# Substitutions in a minibinder against desulfoferrodoxin

The target is desulfoferrodoxin from Clostridia, possibly a single domain of it.

Target sequence: MVSFYRCELCGNIVGLIKNGGGQLVCCGKHMTKLDANSTDAAQEKHVPLAERKDDKIYVKVGSAEHPMADEHYIEWIAVVTEKGTERVSLSPGEKPEAVFVDKGKATVYAYCNLHGLWKIEI

Starting binder: DEEEEIEKYKEEVKEALEEVKGYKGTIIIILNAKNKKAAKQVAEIFSKTEPNVYFVITRKGDILDINQ

The predicted pose of the binder on its target:
Amino acid sequence: MVSFYRCELCGNIVGLIKNGGGQLVCCGKHMTKLDANSTDAAQEKHVPLAERKDDKIYVKVGSAEHPMADEHYIEWIAVVTEKGTERVSLSPGEKPEAVFVDKGKATVYAYCNLHGLWKIEI
Amino acid sequence: DEEEEIEKYKEEVKEALEEVKGYKGTIIIILNAKNKKAAKQVAEIFSKTEPNVYFVITRKGDILDINQ
Repeated sequence: MVSFYRCELCGNIVGLIKNGGGQLVCCGKHMTKLDANSTDAAQEKHVPLAERKDDKIYVKVGSAEHPMADEHYIEWIAVVTEKGTERVSLSPGEKPEAVFVDKGKATVYAYCNLHGLWKIEI
Repeated sequence: DEEEEIEKYKEEVKEALEEVKGYKGTIIIILNAKNKKAAKQVAEIFSKTEPNVYFVITRKGDILDINQ
């Protein structure tokens, strides 16, 4: 299980792969644990839509396509399984999509630079 | 000015240590630094006196994987 933390001052994101009880500080302040699906924003544009086909997971964000503008875009998509984590970074102008190898039961994350962390279980 | 950056990072570390004052377990301090050399110098200074503190030096907007 991976937890994500964000520095509210600089925007750094930390994926905490194993929680050993330590504390994370960035820019002199405790980092904020990101709570997925908690932001008051359009769920149809943010919750990832994932389809398993053959041995792959096809992800798009979301059922209605999210903007990919310089000031408002999906920064990355990640798939977390018991076998590990895979993350794809995205840039403005790209489609908010990614393809992953299907390694079993997964949590699929998408991170919006304005509206935070979003997820589904598959 | 490198000396100015060193003092900036020293103040940031002092603020972080106050934020976690009294905590006895592992503390990870992330220094978001344009001047990595200055930040490394500061991390080395504080590592000598703070045995439970570990430093990660980053640039703005980094995504990090930490296994703790």

All structures and binding outcomes described here are predicted by computation; none is measured in a laboratory.

## Trial 1: I63R and N67W

The starting binder is the first incumbent, the design to beat. In its third strand, I63 rests against target W76 and R87, while N67 grazes target I17 and K18. How do arginine and tryptophan fare?

Result: The variant ranks about level, and the incumbent stays. R63 forms a salt bridge with target E75 but approaches the like-charged target R87, and W67 contacts target G15 and I17. Binder G61 and D62 lose backbone hydrogen bonds, so gains and losses may cancel.

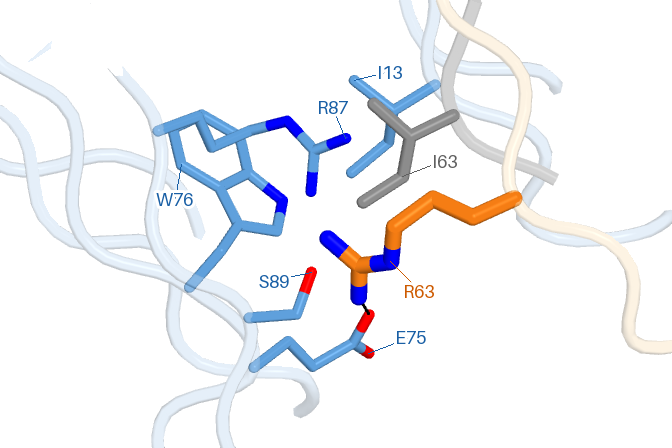
I63R near target E75, W76 and R87, with the old side chain gray, the new one orange and target residues blue. Only one of the repeated predictions is pictured each time, with dashes for its possible hydrogen bonds; some don't hold up in repeat predictions, and the text doesn't count them.

## Trial 2: E12M and I29F

Binder E12, in the helix, contacts target C27, and I29, in the first strand, scarcely reaches target V25. What follows from methionine and phenylalanine?

Result: The pair ranks worse, with no reliable placement on the target. Contacts therefore cannot show which substitution is responsible.

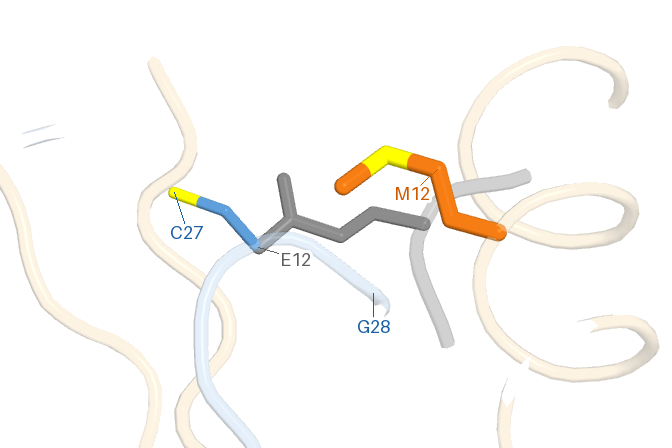
E12M beside target C27 and G28.

## Trial 3: N32F and L64E

In the binder's first strand, N32 touches target C10. Third-strand L64 lies against target V14 and forms backbone hydrogen bonds with target I13 and G15. How do an aromatic ring and an acid compare?

Result: They come out behind in the prediction, and the docking is uncertain. A charge beside nonpolar target V14 may be costly, though N32F could also contribute.

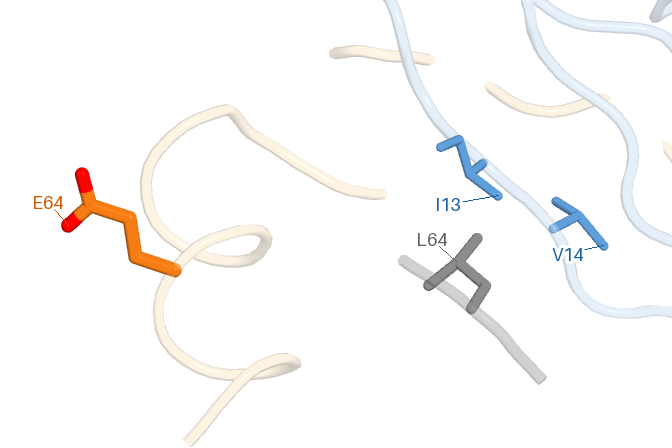
L64E, overlaid on the incumbent's pose, with target I13 and V14.

## Trial 4: A16L and I63M

The binder's helical A16 sits against target V25, and I63 against target W76 and R87. What happens with longer nonpolar side chains?

Result: This design ranks worse and lacks a dependable bound structure. Leucine may crowd a space suited to alanine, or flexible methionine may support the strand less well.

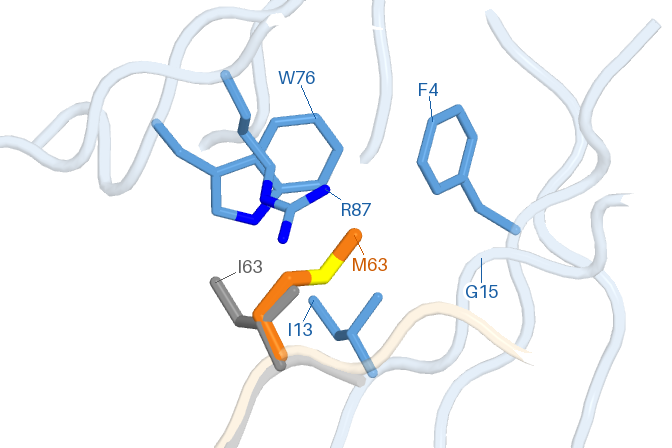
I63M among target I13, W76 and R87.

## Trial 5: I30A and I66Q

Binder I30, in the first strand, contacts target C26 and M31; I66, in the third, contacts target V14. Both also pair with the target's backbone. Where do alanine and glutamine leave the design?

Result: It comes out behind in the prediction, without a clear binding position. Both substitutions remove nonpolar surface, a plausible but unseparated pair of costs.

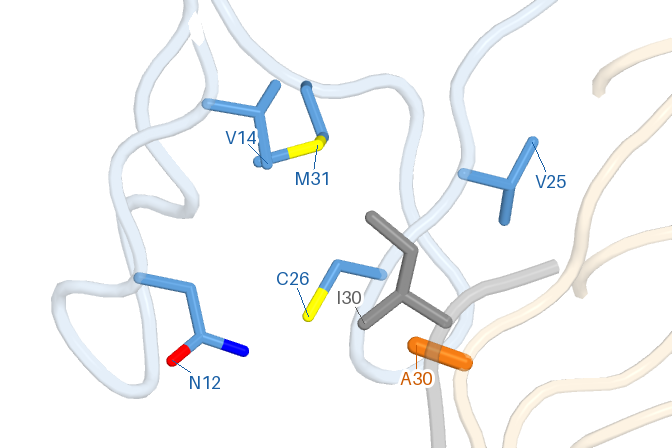
I30A with target V14, C26 and M31.

## Trial 6: E12M and Y23G

Binder E12 touches target C27. Loop residue Y23 leans on target Q23 and hydrogen-bonds to the backbone of target G21. What do methionine and glycine do here?

Result: The variant ranks worse, and its placement is unresolved. Glycine may loosen the loop. E12M is shared with trial 2, which casts suspicion on it without isolating it.

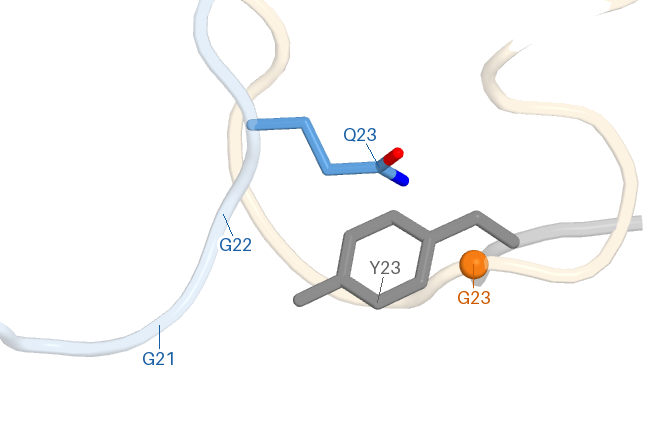
Y23G beside target G21, G22 and Q23.

## Trial 7: V20A and I29L

From the binder's helix, V20 meets target Q23 and H30, while strand residue I29 only brushes target V25. How do alanine and leucine rank?

Result: They rank worse, yielding no trustworthy complex. Alanine may leave a gap under the helix, although leucine could also disturb the binder's own packing.

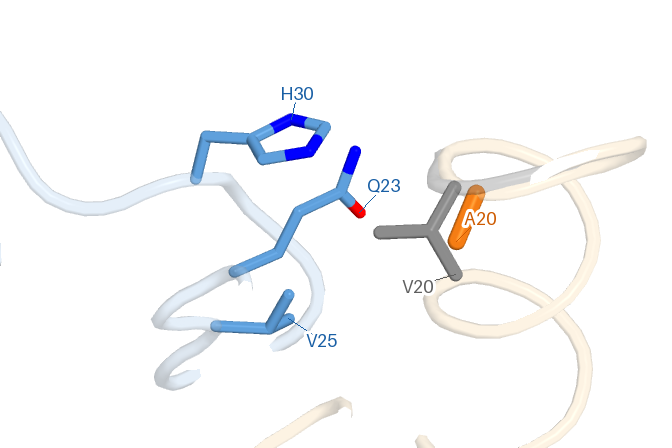
V20A near target Q23, V25 and H30.

## Trial 8: A16I and Q68L

Binder A16 contacts target V25. Terminal Q68 touches target L16 and G22 and hydrogen-bonds to the target backbone at K18 and G22. What comes of two branched hydrophobic replacements?

Result: The prediction puts them behind, with the binding arrangement in doubt. Crowding at position 16 is again possible, as is a cost from losing glutamine's amide.

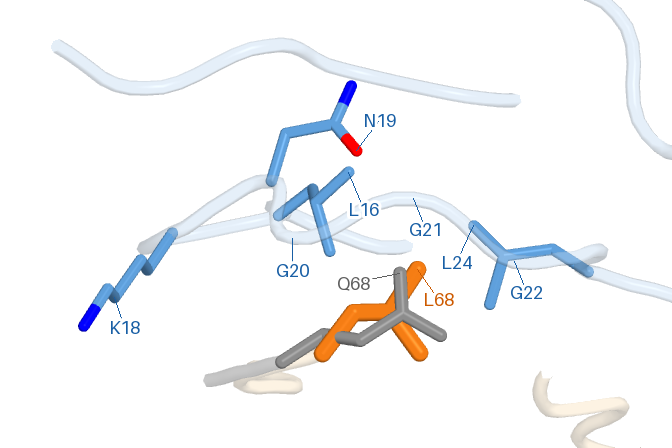
Q68L with target L16, K18 and G22.

## Trial 9: A16E and I29V

Binder A16 rests on target V25, which I29 hardly touches. How does the design respond to glutamate and valine?

Result: It ranks worse and cannot be placed with confidence. Leucine, isoleucine and glutamate at position 16 all accompany losses, suggesting limited room, though each comes with another substitution.

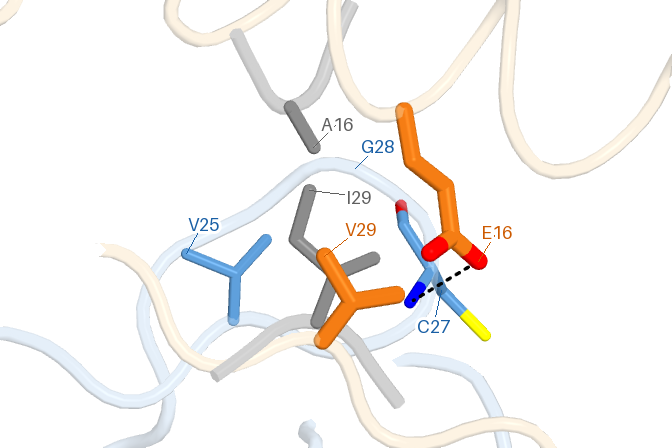
A16E and I29V near target V25, C27 and G28.

## Trial 10: I30E and K60I

Binder I30 lies against target C26 and M31, and loop residue K60 skims target C10 and N12. What is the effect of adding one charge and removing another?

Result: The variant comes out behind in the prediction, with no settled docking. Burying glutamate among nonpolar side chains is a likely penalty; the share due to K60I is unknown.

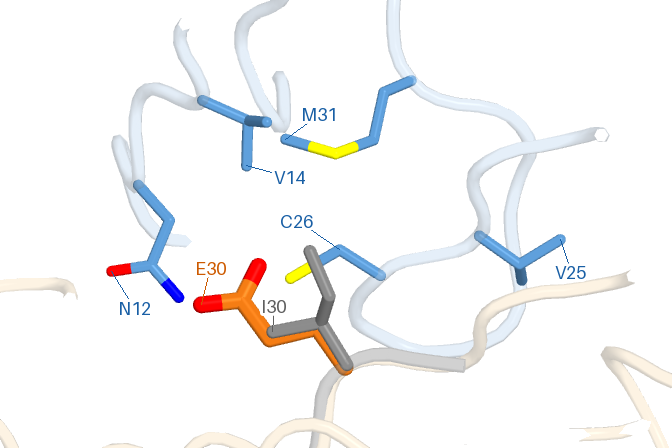
I30E, overlaid on the incumbent's pose, with target V14, C26 and M31.

## Trial 11: N32W and L64K

Binder N32 meets target C10, and L64 meets target V14. How do tryptophan and lysine perform?

Result: Together they rank worse, leaving the complex poorly defined. As in trial 3, a bulky ring at 32 accompanies a charge at 64, and either could be responsible.

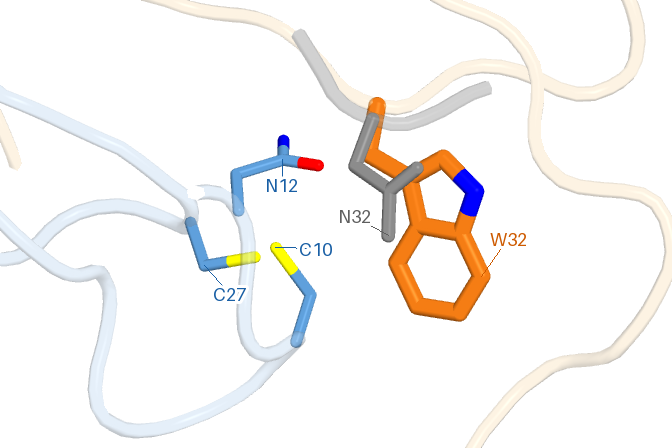
N32W beside target C10, N12 and C27.

## Trial 12: E15Q and I29M

The binder's helical E15 touches target G28 and forms a salt bridge with target K29; I29 grazes target V25. What changes with glutamine and methionine?

Result: The ranking is essentially unchanged, so the starting design remains the incumbent. Q15 loses the salt bridge and only brushes target G28, M29 stays marginal, and binder A16 shifts from target V25 to G28. The bridge appears dispensable.

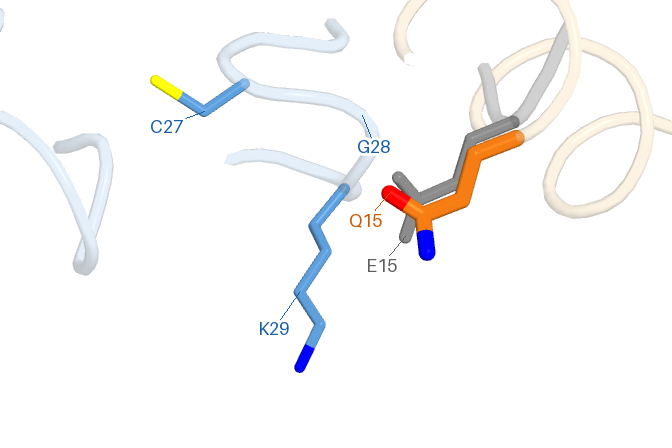
E15Q with target C27, G28 and K29.

## Trial 13: Y23K and T26P

In the loop before the binder's first strand, Y23 contacts target G21 and Q23, and T26 pairs with the backbone of target Q23. How do lysine and proline compare?

Result: This pair ranks better and enters the incumbent. K23 still touches target Q23 but loses the hydrogen bond to target G21. P26 keeps the backbone pairing and adds contact with target G22. Elsewhere, binder I27 reaches target Q23, and binder N32 hydrogen-bonds to target N12. Proline may steady the loop, though neither substitution is tested alone.

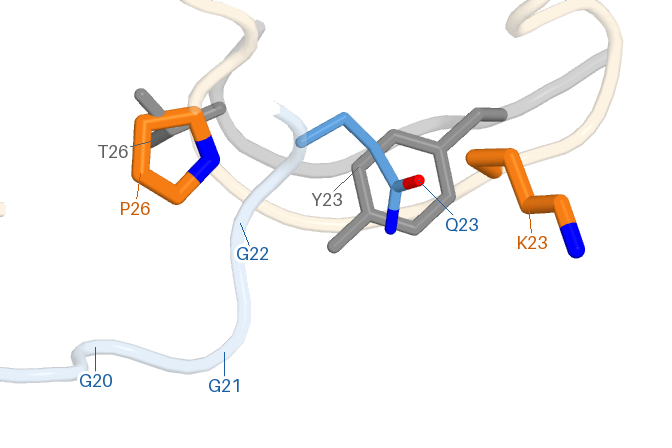
T26P and Y23K beside target G20, G21, G22 and Q23.

## Trial 14: I30V and K60R

Binder I30 contacts target C26 and M31, and K60 now rests on target C10. What do two conservative substitutions bring?

Result: They come out behind in the prediction, with no convincing placement, and are dropped. Valine may be too short to fill the site, although arginine's effect cannot be separated.

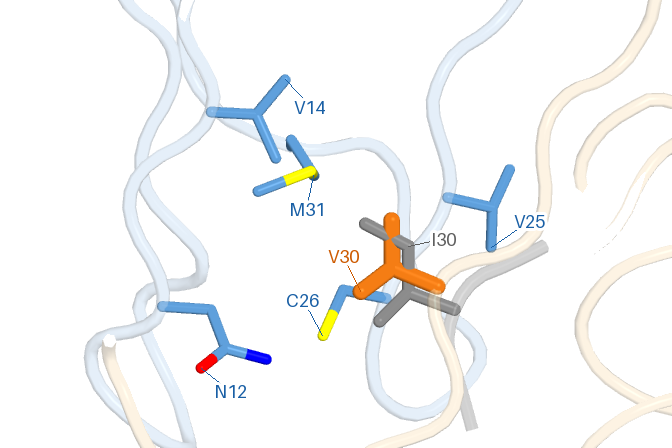
I30V among target V14, C26 and M31.

## Trial 15: K60I and D62E

In the loop before the binder's third strand, K60 touches target C10, while the backbone of D62 hydrogen-bonds to target N12 and I13. Where do isoleucine and glutamate rank?

Result: The variant ranks better and becomes the incumbent. Both positions keep their contacts, and binder E19 gains a hydrogen bond to the backbone of target H30. These small differences do not readily explain the gain. The presence of K60I here does suggest that I30E is the liability in trial 10.

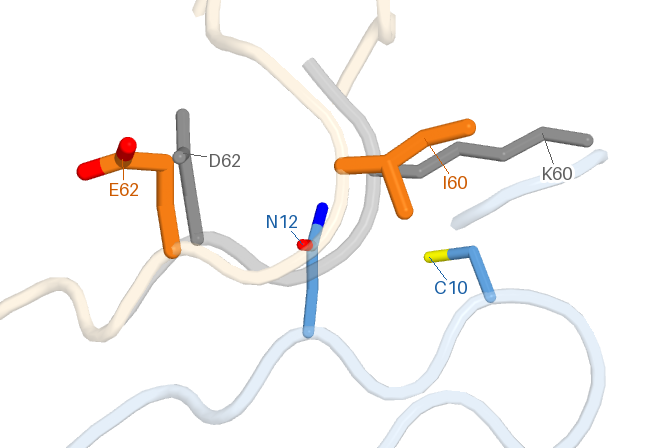
D62E and K60I near target C10 and N12.

## Trial 16: I28T and I30L

In the binder's first strand, I28 touches target L24 and pairs with the backbone of target Q23 and V25. I30 contacts target C26 and M31. How do threonine and leucine fare?

Result: They come out far ahead in the prediction and are both kept. T28 preserves its position's contacts, while L30 keeps its own and adds target V14. Binder P26, R59 and N67 gain contacts with target G20, N12 and K18 respectively, while binder I27 and Q68 lose some. Leucine's different branching may fill the nonpolar site better, but T28 could share the credit.

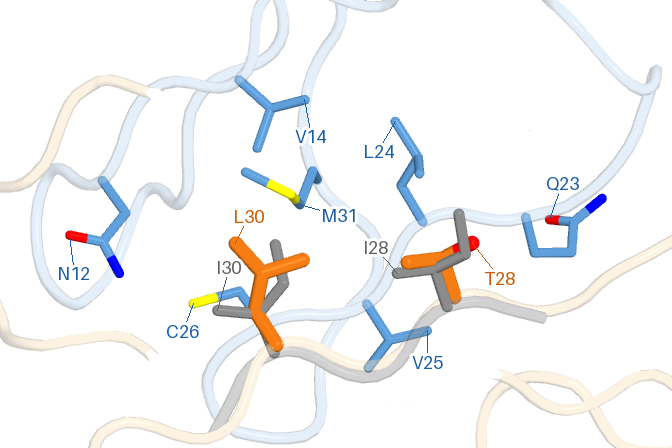
I30L and I28T with target V14, L24, C26 and M31.

## The overall best design

Final binder: DEEEEIEKYKEEVKEALEEVKGKKGPITILLNAKNKKAAKQVAEIFSKTEPNVYFVITRIGEILDINQ

This design carries Y23K, T26P, I28T, I30L, K60I and D62E. It ranks far better than the start, and its interface is predicted with confidence.

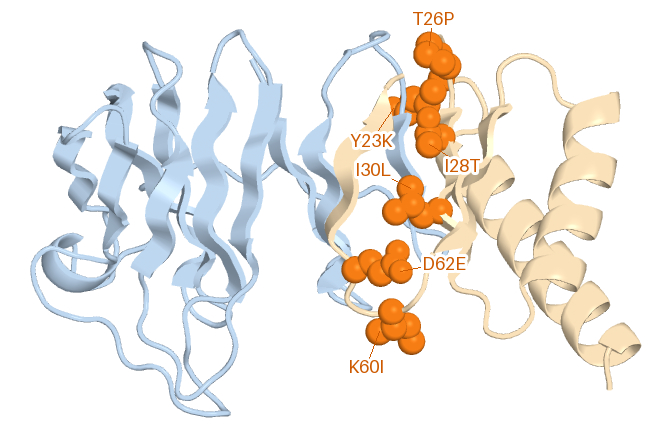
The final complex, with the target pale blue, the binder pale orange and side chains that differ from the start as orange spheres.

## What this target wants from a binder

The predictions favor backbone pairing along two stretches: binder 26, 28 and 30 with target Q23 and V25, and binder 62, 64, 66 and 68 with target I13, G15, I17 and K18. Because substitutions come in pairs, individual side-chain preferences remain inferences.

Nonpolar side chains are favored at binder 30, 64 and 66, around target V14, with leucine the leading choice at 30. The best model also sets isoleucine 63 against target W76, isoleucine 60 against target C10, and a compact, polar asparagine 32 beside target N12. Its helix presents a small alanine at 16 and valine at 20, with E19 hydrogen-bonding to target H30, and the following loop suits lysine 23 with proline 26.

The predictions disfavor shortening position 30, placing charge at 30 or 64, enlarging 16, and putting aromatic rings at 32. Salt bridges seem less decisive: variants that gain one at 63 or lose one at 15 rank about level.